# Minibinder mutations against a Bacteroidota DUF5655 domain-containing protein

Target sequence: MSHDLNSGIHSHIAGLEKKTGQPISYWVDMVRSWNEPKHMANVQRLKEEFGIGHGHANMVVHLTKENTSLHMDESQVEDSVFKGKEHWKSLHERIVTALQTTGLDFELNGKKKYYSIRTTKQVGCLVPATKGRFEVWINVKGQEPTGNLQLMKAGSMCSHAIHLTEEDADISEVLLWLERAIQRTL

Starting binder (90 residues): MSEEEKIRRIIRLMRRILRRYPENERLRRIYEMVERRLRRGRVSREGLEFMIDILEYALKEIERGGGITEELIDELIMMVLMSAYLYARQ

This is the structural model for those sequences.
């Protein structure tokens, strides 16, 4: 299943949308309307006429070939998790994208109110807990609290958590501990 | 250009970037991820072309005197993610 991969690309789509003020469909439809068969001609036109970055332009042109039906179920899961807390989507995607680039083998499973990170078992959770707090739960049983890594109450799903209060929070500590949690189960 | 030649070109391009920034851990992690996906055959023909395009662009920007910026690191990360997406949809 490509749920995790589609979730990762969404943070880059959101970045383009924020920077340009237009939804991804606007760009995809525009490129399609040009009827230009050469890929790089489309890329250069986006860059020159609209000032879009090279990677974003290349992404848009590749997306013109996409079968849009593949994204509907993932959108429903995302909507359920982030209802009333949509501002946390960008932080969530930054964490997922960075974690995916480590090359570590894991799955991201959407639940009603959060995403579970799994290997052979649950290693962590990504939780848009309140409008003011995003929580990353991490299973590193036995680890002494350090930095922003704090113990969760006995009986919790995971042993530790890091609380983030800003959409643009630094995620380096989150990544450090999630990578270690995944590696313990490989 | 054959798929094998594209793979060799991708590895060569990544190594040129790493040689310029040998202590950059994020670039090393990106390289390991790219190498692993290529070795496992988890990159489509379209994905190989996308990787070459982004890597050539990154080297050109570095050579223009911009160095390895956070923007370029983000482009390289997007390169890996988009290649994975293209593989999954084929």
């Amino acid at each position: 299943m490509s749920h995790d991969l589609n979730s990762g690309i969404h943070s880059h789509i959101a970045g383009l949308e924020k920077k340009t003020g237009q939804p991804i469909s606007y760009w995809v439809d525009m490129v399609r309307s040009w009827n230009e068969p050469k890929h790089m001609a489309n890329v250069q036109r986006l860059k020159e006429e609209f000032g879009i970055g090279h990677g974003h332009a290349n992404m848009v042109v590749h997306l013109t070939k996409e079968n849009t039906s593949l994204h509907m179920d993932e959108s429903q899961v995302e909507d359920s998790v982030f209802k009333g807390k949509e501002h946390w989507k960008s932080l969530h995607e930054r964490i997922v994208t960075a974690l995916q680039t480590t090359g570590l083998d894991f799955e991201l499973n959407g639940k009603k109110k959060y995403y579970s990170i799994r290997t052979t078992k649950q290693v962590g959770c990504l939780v848009p807990a309140t409008k003011g707090r995003f929580e990353v739960w991490i299973n590193v049983k036995g680890q002494e609290p350090t930095g922003n890594l704090q113990l969760m109450k006995a009986g919790s799903m995971c042993s530790h958590a890091i609380h983030l209060t800003e959409e643009d929070a630094d995620i380096s500590e989150v990544l450090l501990w999630l990578e270690r949690a995944i590696q313990r189960t490989l | 250009m054959s798929e094998e030649e594209k793979i060799r070109r991708i590895i060569r391009l990544m190594r040129r970037i790493l040689r310029r920034y040998p202590e950059n851990e994020r670039l090393r992690r990106i390289y390991e991820m790219v190498e692993r996906r290529l070795r496992r055959g988890r990159v489509s023909r379209e994905g190989l072309e996308f990787m070459i395009d982004i890597l050539e662009y990154a080297l050109k920007e570095i050579e223009r005197g911009g160095g390895i910026t956070e923007e370029l690191i983000d482009e390289l990360i997007m390169m890996v993610l988009m290649s994975a997406y293209l593989y999954a949809r084929q």

The target site comprised a helical face, including Ile9, His12, Asn58, Met59 and His62, beside strands and loops bearing Asp105, Glu107 and Arg118. The binder started out touching the helical face mainly through its helices 3 and 4. All structures and effects on binding described here came from prediction, and none from experiment.

Each variant was built on the running best, initially the starting binder, and compared with it. Mutated positions always belong to the binder.

## E46L, F50G, Y57I

In helix 3, Glu46 hydrogen-bonded to target His62 and formed a salt bridge with Lys65. Phe50 lay against target Asn58 and His62, and Tyr57 against His54. The variant was predicted to be deleterious and had no reliable placement. Losing a charge pair and two aromatic rings probably removed too much contact.

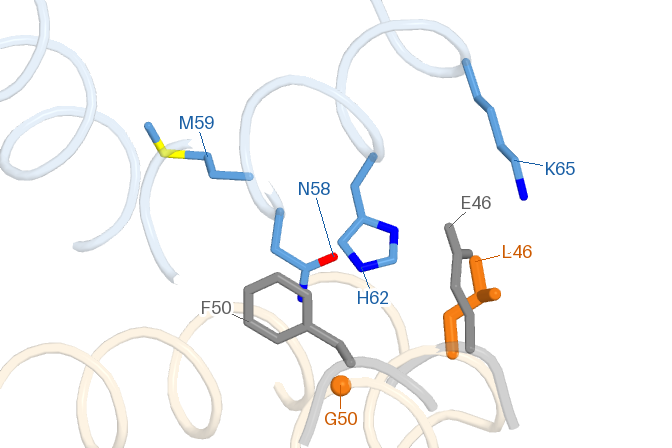
E46L and F50G beside target Asn58, His62 and Lys65, with old side chains gray, new ones orange and target residues blue. Here and below, any dashes link polar atoms that lie close in one sampled model; the discussion ignores those that don't recur across predictions.

## I54V, Y85M, L86F

Ile54 grazed target His54, Gly55 and Asn58. In helix 4, Tyr85 touched target Leu63 and hydrogen-bonded to Glu66, while Leu86 rested on His62. The calculation disfavored this combination and gave no dependable pose. A rigid phenylalanine may have fitted poorly against His62, although its effect was not isolated.

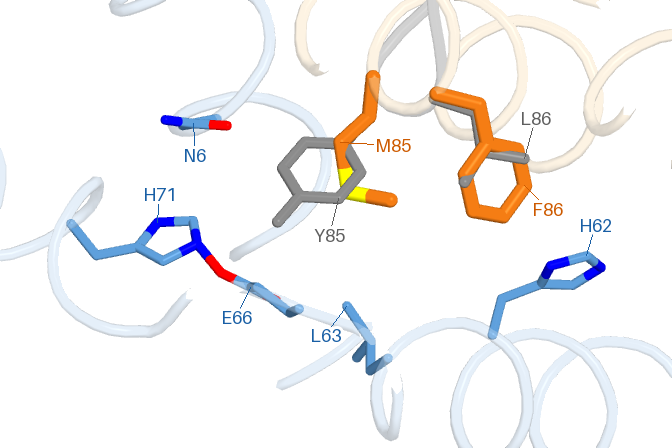
Y85M and L86F, overlaid on the earlier pose, near target His62, Leu63 and Glu66.

## M33R, D53Y

Met33 in helix 2 touched target Thr101, and Asp53 in helix 3 hydrogen-bonded to target His54 and Asn58. The pair was predicted to diminish binding, leaving the placement uncertain. Tyrosine probably could not reproduce the short carboxylate's hydrogen bonds.

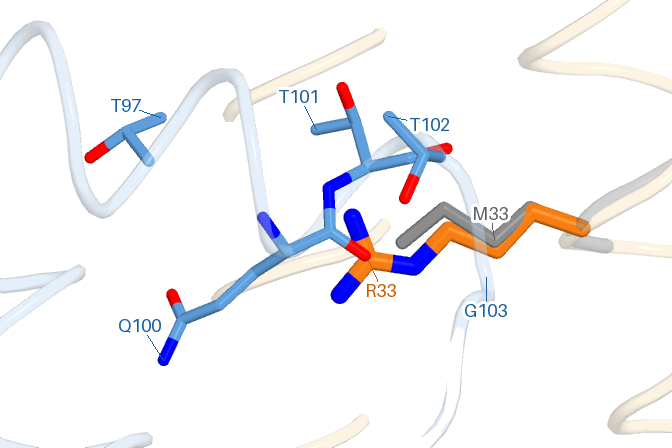
M33R, overlaid on the earlier pose, near target Gln100, Thr101 and Thr102.

## D53Y, M78F

Here the replacement of Asp53, the partner of target His54 and Asn58, accompanied a mutation of Met78, which lay against target His12 and Gly55. The variant was disfavored by the calculation, with no trustworthy pose. Either ring could have crowded a spot suited to a shorter or more flexible side chain.

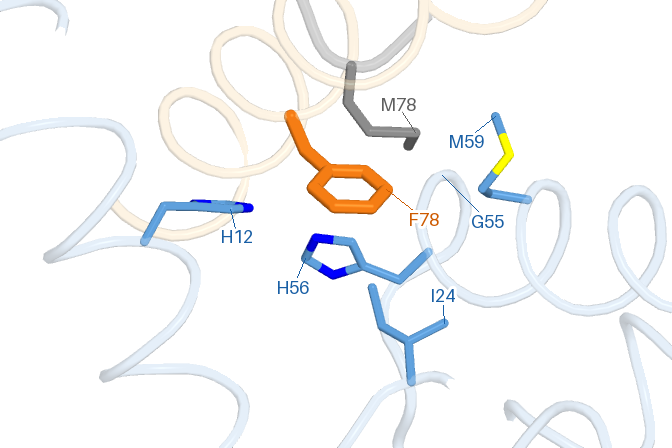
M78F among target His12, Gly55, His56 and Met59.

## F50W, D74S

Phe50 covered target Asn58 and His62, whereas Asp74 in helix 4 only brushed target His12. These mutations were predicted to be deleterious, and the complex became uncertain. Given how little Asp74 touched, the bulk of tryptophan seemed the likelier cause.

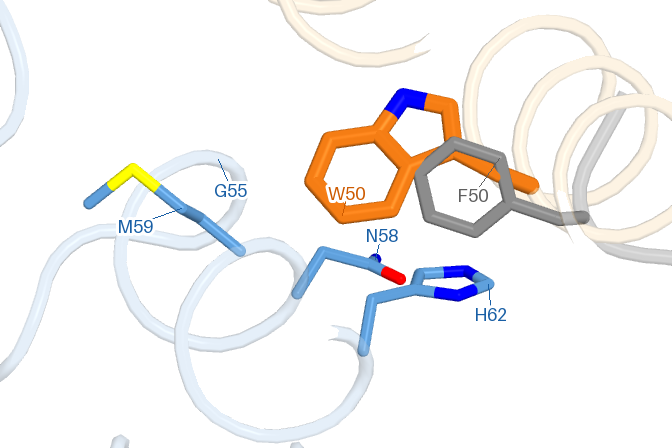
F50W beside target Asn58, Met59 and His62.

## D53Y, L72I

Asp53 supplied hydrogen bonds to target His54 and Asn58, while Leu72 in helix 4 had no lasting target contact. The variant was predicted to diminish binding and could not be placed reliably. All three variants carrying D53Y had lost ground with different companions, suggesting that tyrosine suited this polar spot poorly.

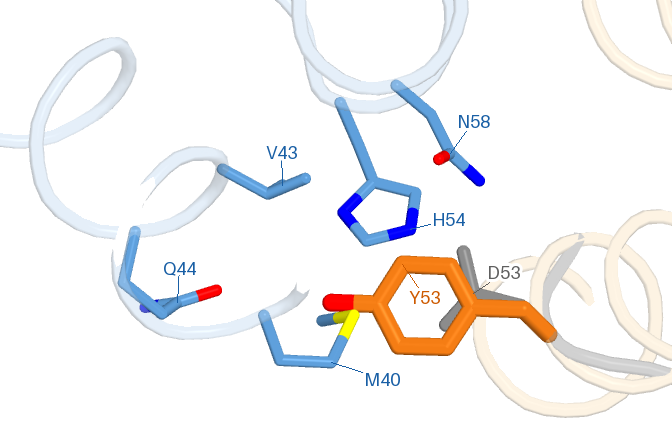
D53Y, overlaid on the earlier pose, near target Met40, His54 and Asn58.

## M33F, M78E, R89K

Met33 contacted target Thr101, Met78 contacted His12 and Gly55, and Arg89, late in helix 4, skimmed His62 and Glu66. The calculation disfavored the set, and no clear pose emerged. Burying a charge in place of Met78 was one plausible cost.

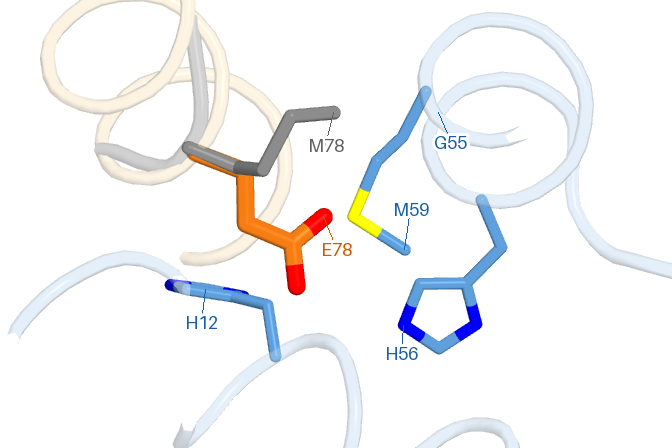
M78E, overlaid on the earlier pose, near target His12, Gly55 and Met59.

## I54A, E75D, I77E, Y85M

Ile54 lightly touched target His54, Gly55 and Asn58, and Ile77 grazed His12. Glu75 hydrogen-bonded to the target's Gly55 backbone, and Tyr85 engaged Leu63 and Glu66. The variant was predicted to boost binding and became the running best.

The pose shifted. Ala54 made no lasting contact, Asp75 lay against target Gly55, Glu77 hydrogen-bonded to His12, and Met85 met His62 and Leu70. Binder Arg40 and Arg42 engaged target Asp105, while Asp53 lost its bond to Asn58. Reaching this acidic loop may have explained the gain. Y85M had also appeared in a disfavored variant, so its value probably depended on context.

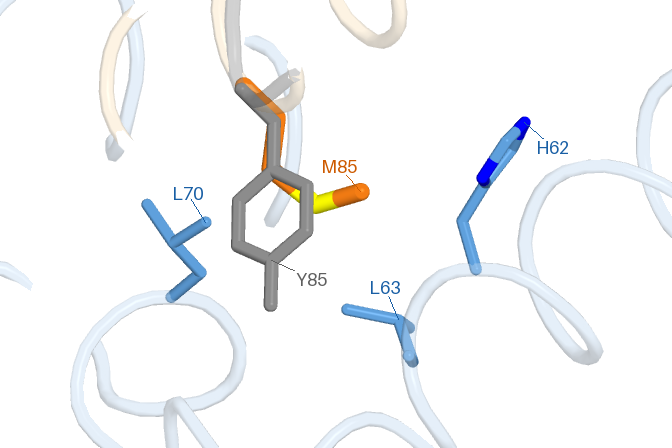
Y85M near target His62, Leu63 and Leu70, with the old binder overlaid on the new pose.

## M78I, M82N, Y87S, A88T

In helix 4, Met78 touched target His12, Gly55, His56 and Met59, and Met82 touched Ile9, Met59 and His62. Tyr87 hydrogen-bonded to the target backbone from Thr119 to Lys121, and the Ala88 backbone bonded to target Lys111. The set was predicted to be strongly deleterious, with no credible pose. It probably disrupted both the nonpolar center and the loop contacts.

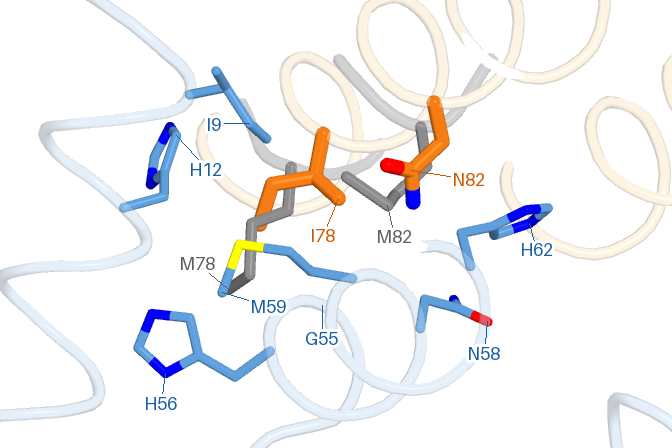
M78I and M82N facing target Ile9, His12, Met59 and His62.

## R42N, L86A

Arg42, in a binder loop, formed a salt bridge and a hydrogen bond with target Asp105 and touched Phe106, Glu107 and Thr119. Leu86 rested on target His62. The calculation strongly disfavored the pair and could not place the binder reliably. Asparagine lacks arginine's reach and charge, and alanine offers little surface, so both may have contributed.

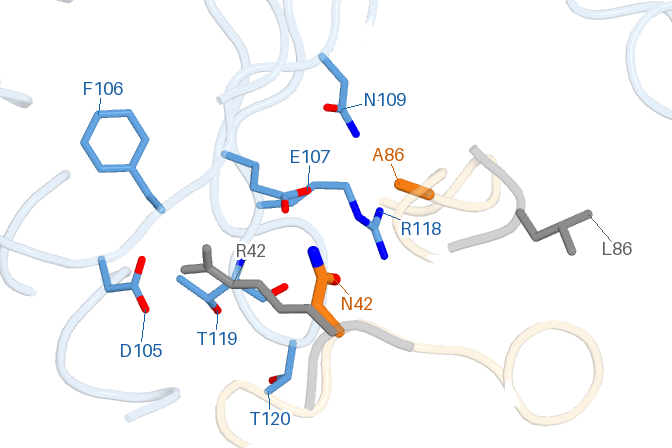
R42N and L86A, overlaid on the earlier pose, with target Asp105, Glu107 and Thr119.

## A54I, D74N

Ala54 had no lasting target contact, and Asp74 lay against target His12. The variant was predicted to be beneficial and was carried forward.

The restored Ile54 only grazed target His54, Gly55 and Asn58, and Asn74 brushed His12. Elsewhere, binder Glu46 regained its salt bridge to Lys65 and Asp53 its bond to Asn58, while Met85 traded His62 for Ile9. The mutated residues' own contacts explained little, so better seating of helix 3 may have been responsible.

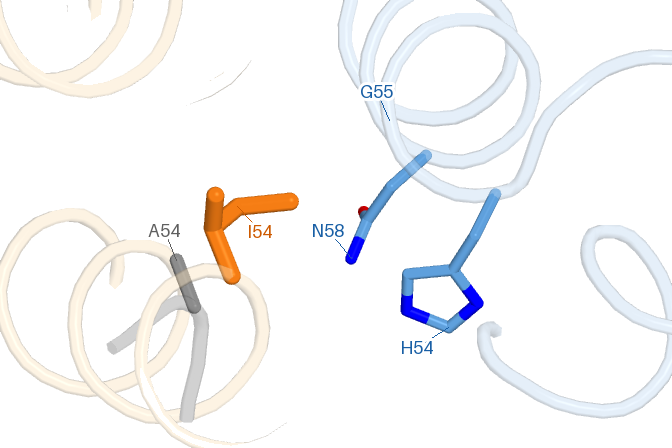
A54I beside target His54, Gly55 and Asn58.

## E46P, F50E, L81A, A88N

Glu46 paired with target Lys65, and Phe50 covered Asn58 and His62. Leu81 touched target Leu5, Gly8 and Ile9, while Ala88 contacted Asn109 and Lys111. The combination was predicted to diminish binding and was dropped.

Pro46 made no lasting contact, and Ala81 kept only Gly8 and Ile9. Glu50 hydrogen-bonded to target Asn58 and His62, and Asn88 to Asn109. However, binder Asp53 lost both its hydrogen bonds and Glu71 its salt bridge to target Lys19. The new polar contacts apparently did not offset these losses, and proline may have distorted helix 3.

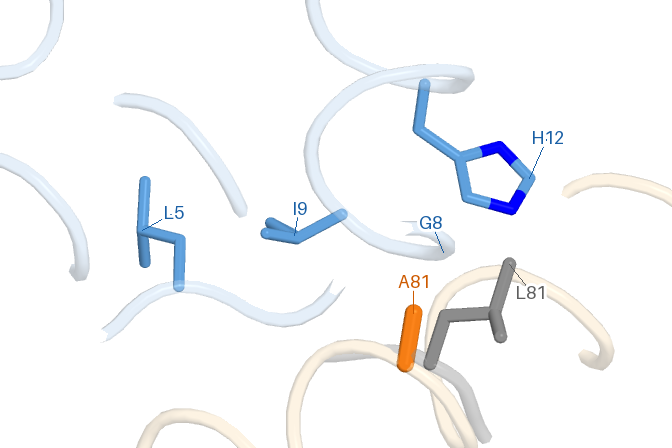
L81A beside target Leu5, Gly8 and Ile9.

## L81A, Y87W, A88V

Leu81 touched target Leu5, Gly8 and Ile9, Tyr87 lay on Arg118 and Thr120, and Ala88 contacted Asn109 and Lys111. This variant was favored by the calculation and became the running best.

Ala81 stayed against target Gly8 and Ile9. Trp87 spread across Arg118, Thr119 and Thr120, retaining a hydrogen bond to the Thr120 backbone, and Val88 met Leu5, Asn109 and Arg118. Binder Glu77 lost its His12 contact. The larger side chains at 87 and 88 plausibly filled this region better, though no mutation was tested alone.

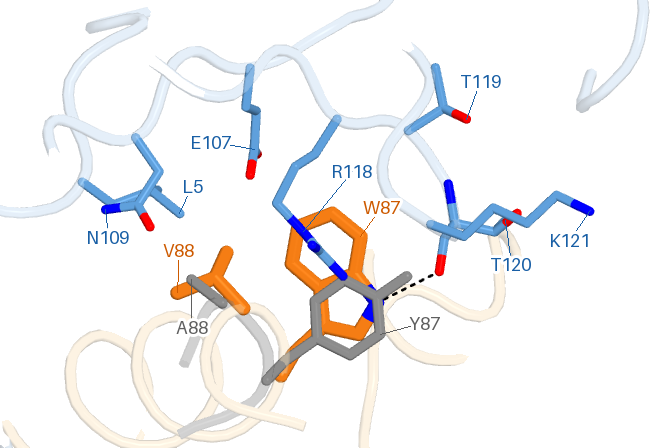
Y87W and A88V with target Leu5, Asn109, Arg118 and Thr120.

## R37K, R40N, E46K, A84L

Arg37 and Arg40 in helix 2 formed salt bridges with target Glu107 and Asp105, respectively. Glu46 paired with target Lys65, and Ala84 touched Leu5. The mutations were predicted to diminish binding sharply.

The pose moved, and positions 37, 40 and 46 lost steady contact. Leu84 only skimmed target Arg118 and Thr120, and binder Arg42 lost its salt bridges too. Dismantling the charge pairs was a likely cause, perhaps compounded by leucine's bulk.

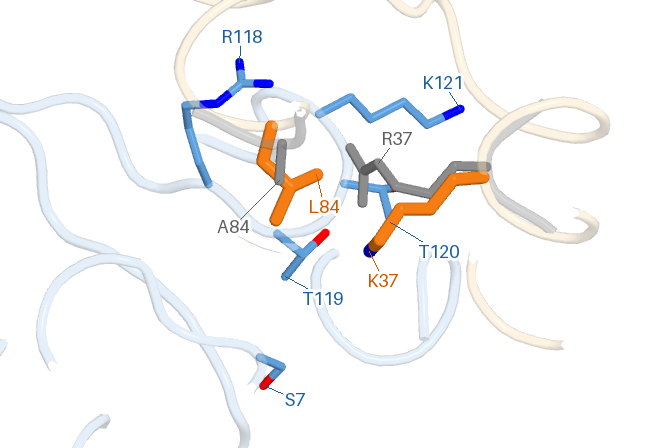
A84L and R37K with target Arg118, Thr119 and Thr120, the old binder overlaid on the new pose.

## L86V, V88A

Leu86 rested on target His62, and Val88 on Leu5, Asn109 and Arg118. Shortening both was strongly disfavored by the calculation.

In the shifted pose, Val86 touched target Glu66 and Ala88 had no lasting partner. Binder Arg37 and Arg40 lost their salt bridges. Because earlier running bests had carried Ala88, L86V was the stronger suspect, although the surrounding residues had changed since then.

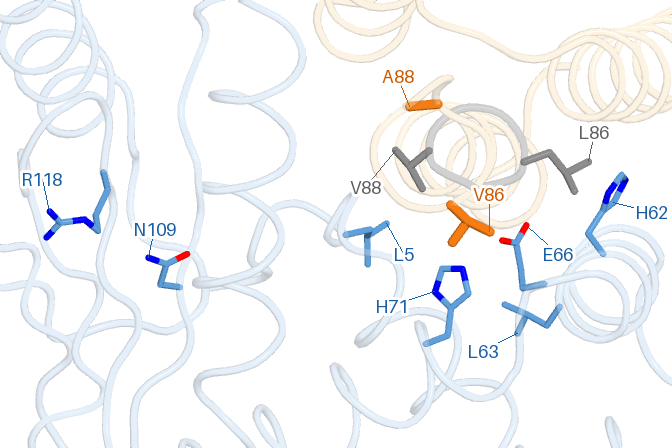
V88A and L86V near target Leu5, His62, Glu66 and Arg118.

## F50N, A81L, M85Y

Phe50 covered target Asn58, Met59 and His62. Ala81 sat against target Gly8 and Ile9, and Met85 against Glu66 and Leu70. The variant was predicted to be highly deleterious.

The binder shifted: Asn50 hydrogen-bonded to target His62, Leu81 moved to Met1 and Leu5, and Tyr85 to Leu5 and Ile9. Binder Asp53 left His54 and Asn58 for Lys38 and His39. Losing the Phe50 ring probably loosened helix 3, and the restored larger residues may no longer have fitted.

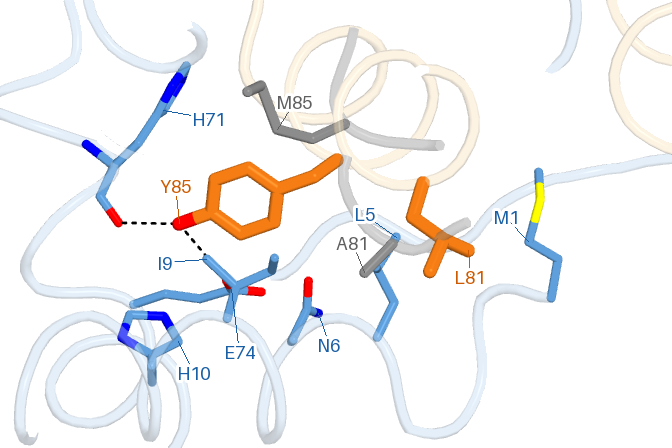
M85Y and A81L near target Met1, Leu5 and Ile9.

## What the predictions favored

The best design overall came from the L81A, Y87W, A88V variant and also carried D74N, E75D, I77E and Y85M. It had a confidently modelled interface and was predicted to bind far better than the starting binder.

Final binder: MSEEEKIRRIIRLMRRILRRYPENERLRRIYEMVERRLRRGRVSREGLEFMIDILEYALKEIERGGGITEELINDLEMMVAMSAMLWVRQ

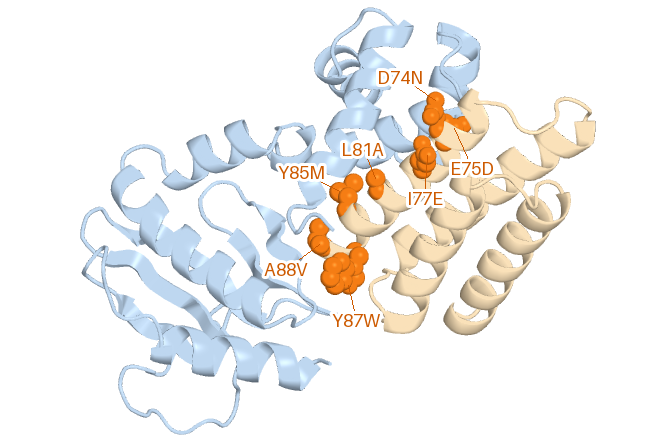
The final complex, with the target pale blue, the binder pale orange and side chains differing from the start as orange spheres.

Mutations came in groups, so preferences at single positions remain inferences. On the target's helical face, the predictions favored nonpolar binder residues: flexible Met78 and Met82 around Met59, Phe50 and Leu86 against His62, and Met85 near Leu70. Small Ala81 and Ala84 fitted against the target's first helix, while Trp87 and Val88 covered the region around Arg118.

Around this center, the predictions favored complementary polar groups. Binder Arg37, Arg40 and Arg42 met target Asp105 and Glu107. Binder Glu46, Glu71 and Arg89 paired with target Lys65, Lys19 and Glu66, respectively, and Asp53 hydrogen-bonded to His54 and Asn58.

Every variant replacing Glu46, Phe50, Met78 or Leu86 was disfavored, as was every one with tyrosine at 53. The calculations argued against making the nonpolar center polar, resizing Phe50 or Leu86, and removing the arginines facing the target's acidic patch.